Engineer: The target is a bacterial CBM6 domain-containing protein: MPILSDFVVIQGDVNRRVGDGAILWEKNFPTGGHNGQYGILMLMIKGLTVAQKDVDVKINNKSVGKIFRYEGANANHWFTQIINIGPNILKNNGTNELQIEAVDYVGGGSDHFDDFYLRDVVCFFSQST

The starting design is a 64-residue minibinder: DEEIMEEIKKQAKEAVEQVGEGEDGLSLKERRKLLLDLLLDQAKEDKNPYVLFQVIDFLKGEDQ

In silico complex, binder last:
């Protein structure tokens, strides 16, 4: 039997800013019938360029990967980024918490975050057959 | 660019057929159309849309 997949839209096409004044972006999202294997978190990102490090992404308080910085002329463009979610991170049936926290920009000192935008945040996950 | 978009469109149409029912109240046909529209809109906005093939491959059950 082929393995089916499902998806959940965590954030639609409305831009959300993460940065100064909006340091922590959190969203709950459901998964149902997930088989405990792998998933993918897909995000569109714009404006993450001068952060001191790539932005850590957590699901259920576990780091699952990073949102990568883009240099130069790409600051004003949207890019899709993919984070592979390892096994036993997403709940088989339940509510998950996604957390994304801003990072200080290079040369700004503490409390000066690199502002970036996200939208179209979608989690894909495999399901039980 | 146009060639890549056509390939993404072709493969996305195939991949969304692997999506099952969800808990969002939409019919299976509606869910598949929603996902297809989402992938194509992202491909149009994305400066480097090759990454979308990773999602497509996952949906087909090739990268679990």
């Amino acid at each position: 039997m082929p393995i089916l997949s499902d998806f959940v839209v965590i954030q639609g096409d409305v831009n959300r800013r993460v940065g100064d004044g909006a340091i922590l972006w959190e969203k709950n999202f459901p998964t149902g019938g997930h088989n405990g294997q792998y998933g993918i978190l897909m995000l569109m990102i714009k404006g993450l360029t001068v952060a001191q490090k790539d932005v850590d992404v957590k699901i259920n308080n576990k780091s699952v990967g990073k949102i990568f910085r883009y240099e130069g002329a790409n600051a004003n463009h949207w890019f899709t980024q993919i984070i592979n979610i390892g096994p036993n991170i997403l709940k088989n049936n339940g509510t998950n918490e996604l957390q994304i926290e801003a990072v200080d920009y290079v040369g700004g000192g503490s409390d000066h975050f690199d502002d970036f935008y996200l939208r179209d945040v979608v989690c894909f996950f495999s399901q039980s057959t | 660019d146009e060639e890549i978009m056509e390939e993404i469109k072709k493969q996305a149409k195939e991949a969304v057929e692997q999506v099952g029912e969800g808990e969002d109240g939409l019919s299976l046909k509606e869910r598949r159309k929603l996902l297809l529209d989402l992938l194509l809109d992202q491909a149009k906005e994305d400066k480097n849309p090759y990454v979308l093939f990773q999602v497509i491959d996952f949906l087909k059950g090739e990268d679990q």

How does it sit?

Analyst: All structures and binding outcomes here are computed estimates, not measurements. The binder's three helices and their loops lie against a face made mostly of strands. In helix 2, Arg31, Leu34 and Leu35 surround target Phe7, while Arg31 and Glu45 form salt bridges with target Asp6 and Arg119, respectively. The next loop hydrogen-bonds to target Trp78 and Thr80, and helix 3 covers target Ile40, Ile82 and Phe124.

Engineer: The first round is G20N/D46E. Is that a stronger binder?

Analyst: No, it is predicted to be far weaker. Binder Gly20 pairs its backbone with target Ser5, and binder Asp46 hydrogen-bonds to target Thr80. The variant has no reliable placement. Larger side chains may disturb either loop, but their effects can't be separated.

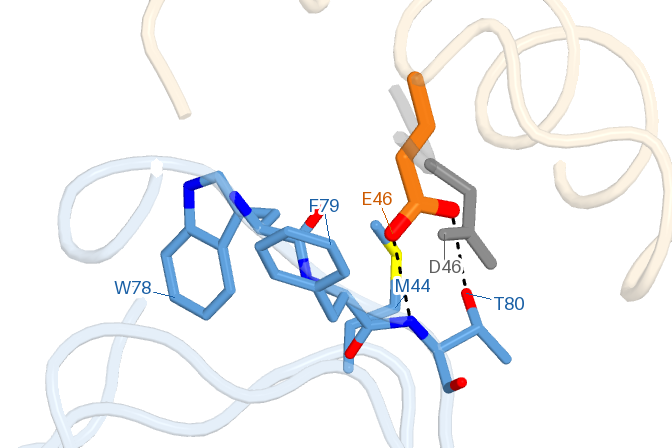
D46E near target Phe79 and Thr80, with the old side chain gray, the new one orange and target residues blue. Throughout, dashed lines are the polar contacts of just the one model drawn; only those that persist from model to model count as bonds in the text.

Engineer: Does L35F/Q42W retain less affinity than the incumbent, our best design so far?

Analyst: Yes, its predicted affinity is lower. Binder Leu35 rests against target Phe7 and Phe124, and binder Gln42 meets target Met42, Met44 and the Asp120 backbone. No dependable binding mode emerges with the aromatic replacements, which may crowd this face of helix 2.

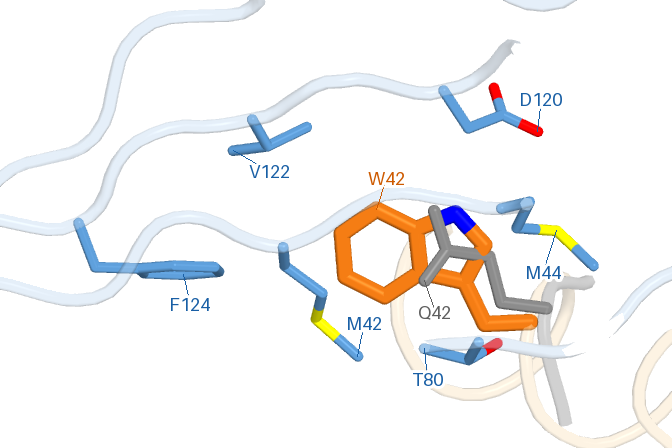
Q42W near target Met42, Met44 and Asp120.

Engineer: Does E6K bind less well?

Analyst: No, about as well in the prediction. This helix 1 position makes no lasting target contact with either charge, which probably explains the indifference. The mutation isn't kept.

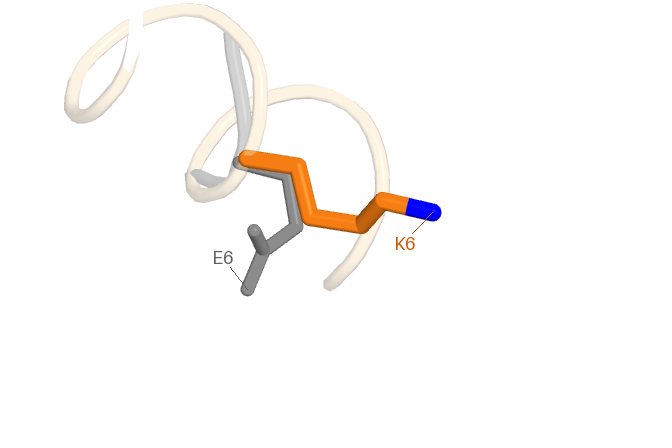
E6K, with no target residue close enough to draw.

Engineer: Does R31H/L59S impair binding?

Analyst: Yes, predicted binding is severely impaired. Binder Arg31 pairs with target Asp6, and binder Leu59 touches target Phe124. Histidine is shorter and mostly neutral, and serine offers little nonpolar surface. Either could hurt, though the variant's placement is too uncertain to say.

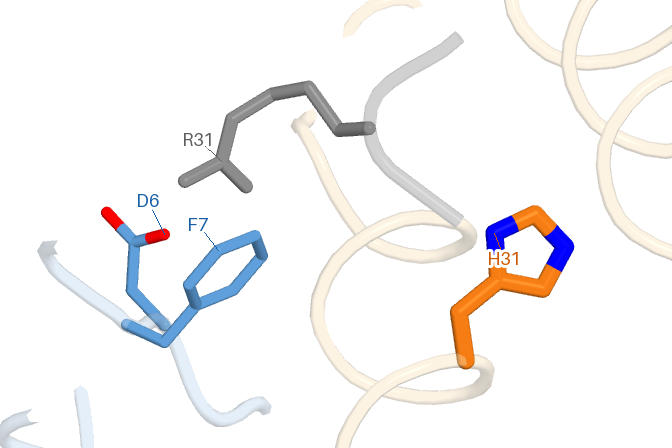
R31H laid onto the earlier design's pose, beside target Asp6 and Phe7.

Engineer: Is E21F/F58D a stronger binder?

Analyst: No, it is computed to be much weaker. Binder Glu21, in a loop, only grazes the target, whereas Phe58 in helix 3 lies against a patch including target Tyr38, Ile40 and Phe124. A charge there may be costly, but the variant has no clear placement and E21F could contribute.

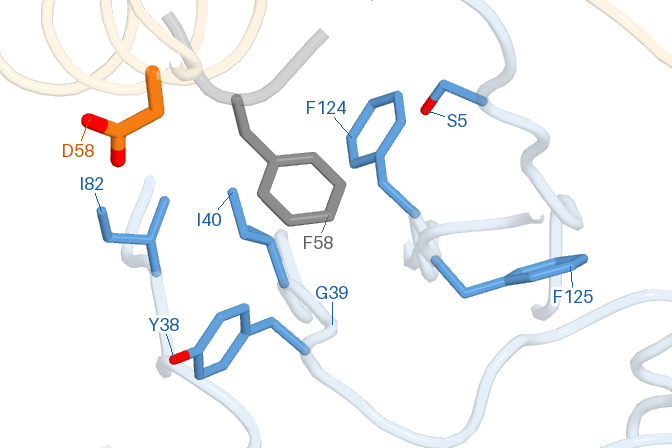
F58D near target Tyr38, Ile40 and Phe124.

Engineer: Does V51W/F58I retain less affinity?

Analyst: Yes, it is expected to retain less. Binder Val51 fits against target Thr80 and Ile82. Enlarging it while removing the ring at binder position 58 may spoil the fit of helix 3, although the new contacts can't be established.

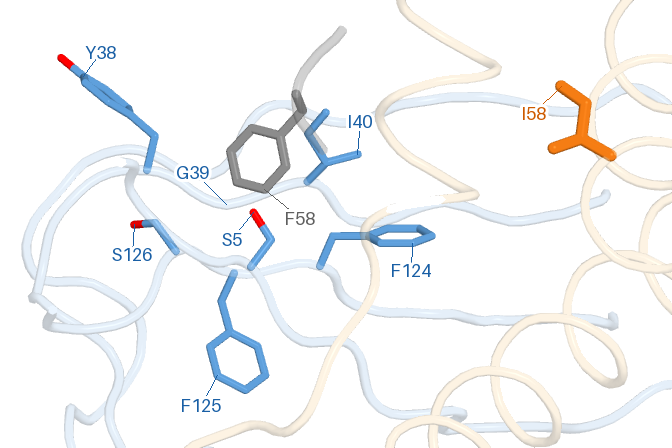
F58I laid onto the earlier design's pose, near target Tyr38, Ile40 and Phe124.

Engineer: Does Q54E bind less well?

Analyst: No, it is modelled to bind about as well. In helix 3, Gln54 skims target Ile40 and Ile82. Glutamate settles against that Ile82, while binder Gln64 leaves target Ile3. The starting design remains the incumbent.

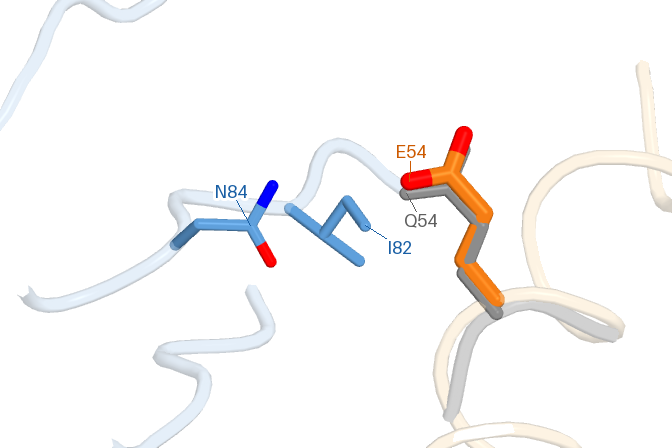
Q54E beside target Ile82 and Asn84.

Engineer: Does D46S/Q54E impair binding?

Analyst: No, it greatly improves predicted binding and becomes the incumbent. Binder Ser46 keeps aspartate's hydrogen bonds to target Thr80 but sheds its packing against target Phe79 and Thr80. Binder Asn48 gains a hydrogen bond to the Thr80 backbone. Since Q54E alone changes little, D46S probably drives the gain: a small, neutral side chain may let the loop seat better.

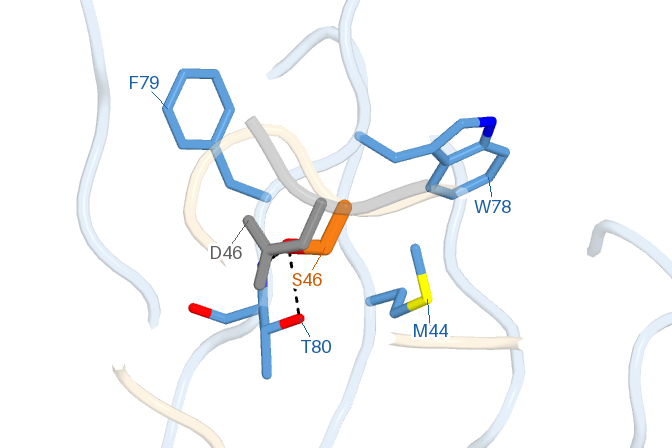
D46S near target Met44, Phe79 and Thr80.

Engineer: Does adding F58S make a stronger binder?

Analyst: No, predicted binding is about level, so it isn't kept. The ring's broad packing disappears, but binder Ser58 touches target Leu4 and pairs backbones with it. Binder Leu59 also reaches Leu4, while binder Gln18 loses its bond to target Ser5. The new contacts may offset the losses, so the ring appears replaceable.

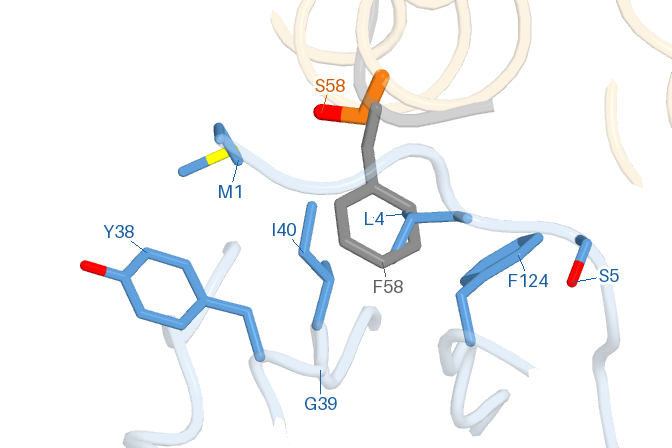
F58S near target Leu4, Tyr38 and Phe124.

Engineer: Does L35F/L59D retain less affinity?

Analyst: Yes, far less, by prediction. Binder Phe35 keeps leucine's partners, target Phe7 and Phe124, but binder Asp59 trades packing against Phe124 for a hydrogen bond to target Ser5. The binder shifts, and its Leu39 leaves target Met42. Lost nonpolar contact, added bulk or both may be responsible.

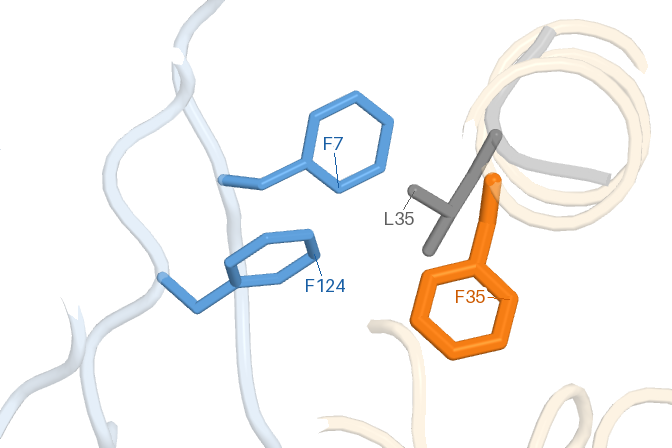
L35F beside target Phe7 and Phe124.

Engineer: Does Q18N/L52I bind less well?

Analyst: No, computed binding is about the same, and the incumbent stays. Binder position 18 bonds to target Ser5 through its backbone, which asparagine also does. Binder Leu52 only brushes target Met42 and Thr80, so little seems lost when isoleucine makes no steady contact.

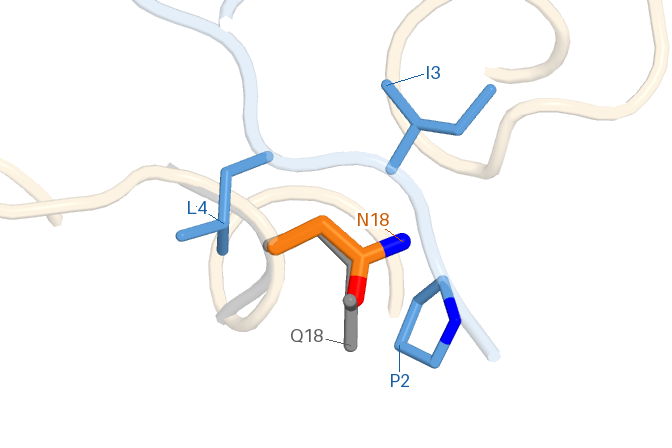
Q18N near target Pro2, Ile3 and Leu4.

Engineer: Does L39K/E45M impair binding?

Analyst: Yes, heavily, in the prediction. In helix 2, Leu39 touches target Met42 and Glu45 pairs with target Arg119. The variant finds no convincing placement, plausibly because it adds charge at a nonpolar contact and removes it from a salt bridge.

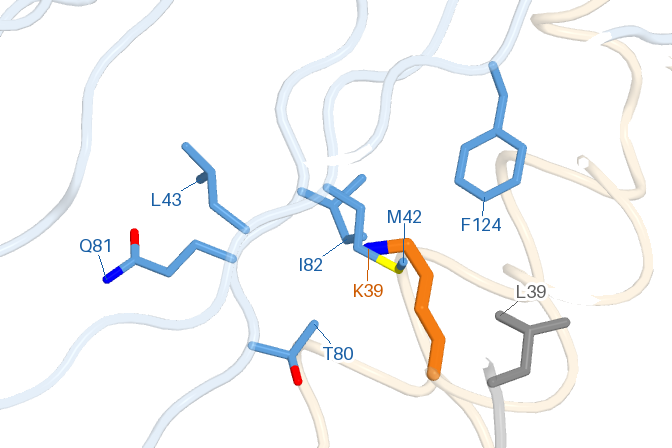
L39K laid onto the earlier design's pose, near target Met42, Ile82 and Phe124.

Engineer: Is L35A/L38I a stronger binder?

Analyst: Yes, it is predicted to be stronger, and both mutations carry forward. Binder Ala35 keeps target Phe7 but releases Phe124, and binder position 38 switches from target Val122 to Phe7. Elsewhere, binder Asn48 gains packing against target Thr80, and binder Gln42 loses its bond to target Asp120. Helix 2 may fit better around Phe7, though neither mutation can be credited alone.

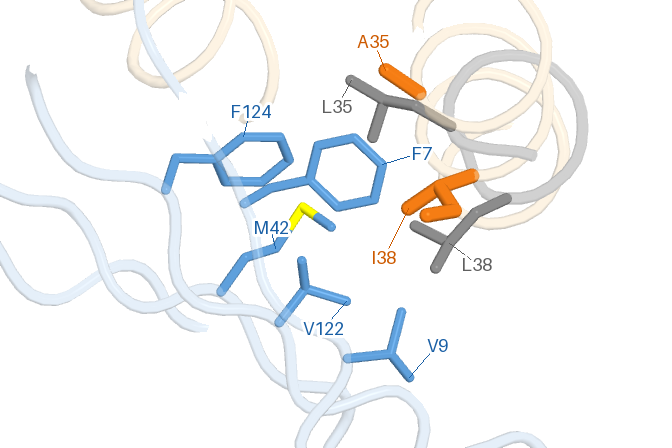
L35A/L38I near target Phe7, Val122 and Phe124.

Engineer: Does F58L/Q64V retain less affinity?

Analyst: Yes, its expected affinity is far lower. Binder Phe58 covers the patch around target Ile40, while the binder's terminal Gln64 hardly reaches target Ile3 and Ser126. The variant can't be placed reliably, and with serine tolerated at 58, losing the ring doesn't readily explain the drop.

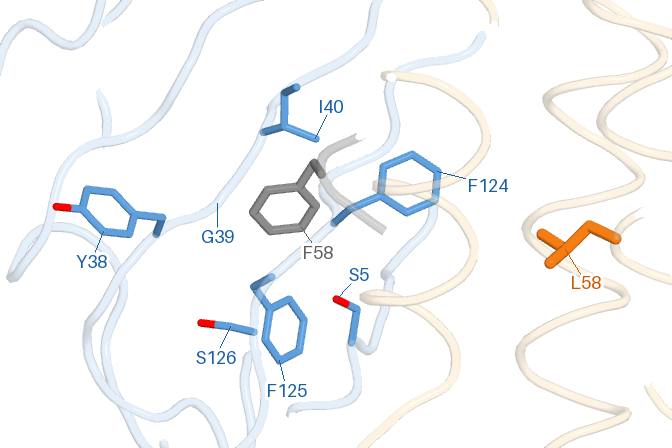
F58L laid onto the earlier design's pose, near target Tyr38, Ile40 and Phe124.

Engineer: Does R31K bind less well?

Analyst: No, it is predicted to bind better and becomes the incumbent. Binder Lys31 keeps the salt bridge to target Asp6 and the contact with target Phe7, adding a hydrogen bond to the Phe7 backbone that the previous incumbent lacks. The compact amine may serve both partners better, even though binder Asp24 now sits near the like-charged Asp6.

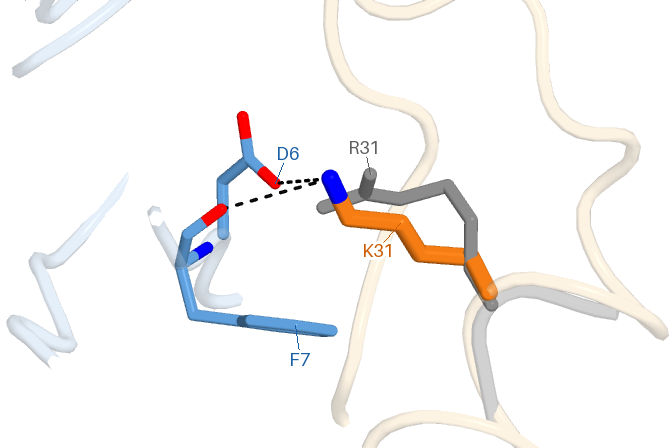
R31K beside target Asp6 and Phe7.

Engineer: Does K31R/F53K impair binding?

Analyst: Yes, modelled binding is impaired. Binder Arg31 still pairs with target Asp6 but loses the bond to the target Phe7 backbone. Binder position 53, in helix 3, has no stable target contact either way. Undoing the previous round could account for the loss, though F53K may contribute.

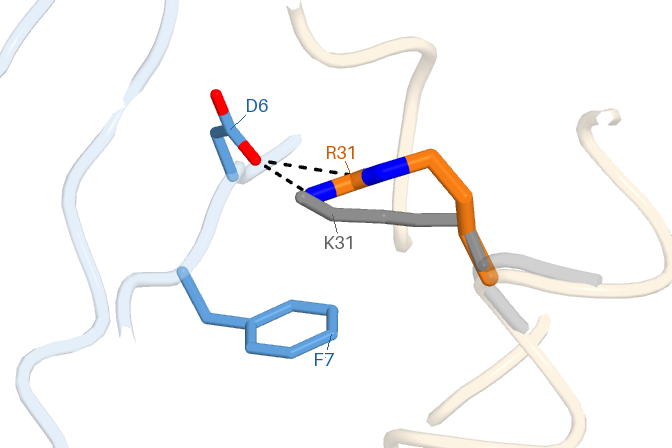
K31R beside target Asp6 and Phe7.

Engineer: Is L52H/D63L a stronger binder?

Analyst: No, it is predicted to be much weaker. Binder Leu52 scarcely meets target Met42 and Thr80, binder Asp63 has no persistent target partner, and the variant has no trustworthy placement. The contacts don't explain this result, though histidine might disturb the binder's own packing.

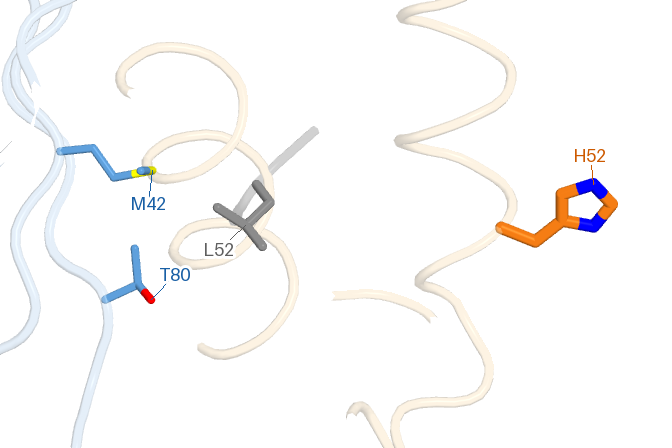
L52H laid onto the earlier design's pose, near target Met42 and Thr80.

Engineer: Does N48Y retain less affinity?

Analyst: Yes, its computed affinity is far lower. In the binder's loop, Asn48 rests against target Phe79 and hydrogen-bonds to the target Thr80 backbone. The variant's placement is unresolved, but a bulky tyrosine probably can't reproduce the small amide's close fit.

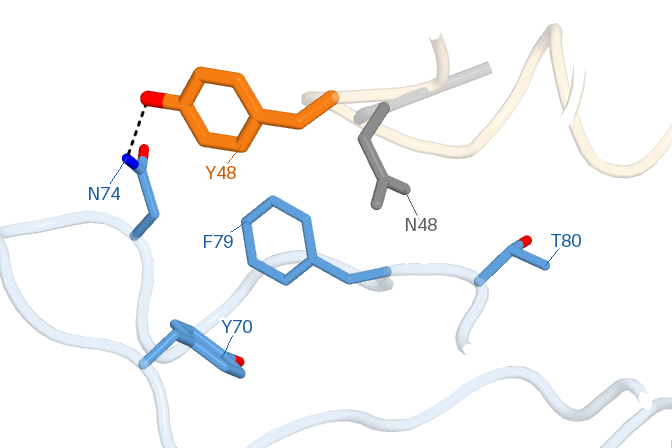
N48Y near target Tyr70, Asn74, Phe79 and Thr80.

Engineer: Which design is best overall?

Analyst: The one carrying R31K/L35A/L38I/D46S/Q54E, which has a confidently modelled interface and is predicted to bind far better than the start: DEEIMEEIKKQAKEAVEQVGEGEDGLSLKEKRKLALDILLDQAKESKNPYVLFEVIDFLKGEDQ

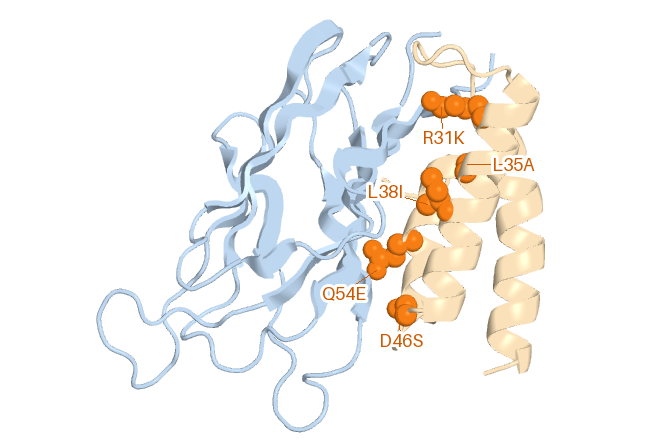
The final complex, with the target pale blue, the binder pale orange and side chains that differ from the start as orange spheres.

Engineer: What does this target want from a binder?

Analyst: The predictions favor lysine at binder position 31, reaching target Asp6 and the Phe7 backbone, with binder Leu34, Ala35 and Ile38 as an aliphatic cradle for the Phe7 ring. At target Thr80, they favor small, neutral hydrogen-bonding partners, namely binder Ser46 and Asn48. The best design also keeps binder Glu45 opposite target Arg119, and nonpolar Val51, Val55, Phe58 and Leu59 on helix 3, although serine is tolerated at 58 with different contacts.

They disfavor tyrosine at binder position 48. Less certainly, since those mutations come in pairs, they argue against aromatic bulk at 35, 42 and 51, charges at 39, 58 and 59, and longer side chains at loop positions 20 and 46.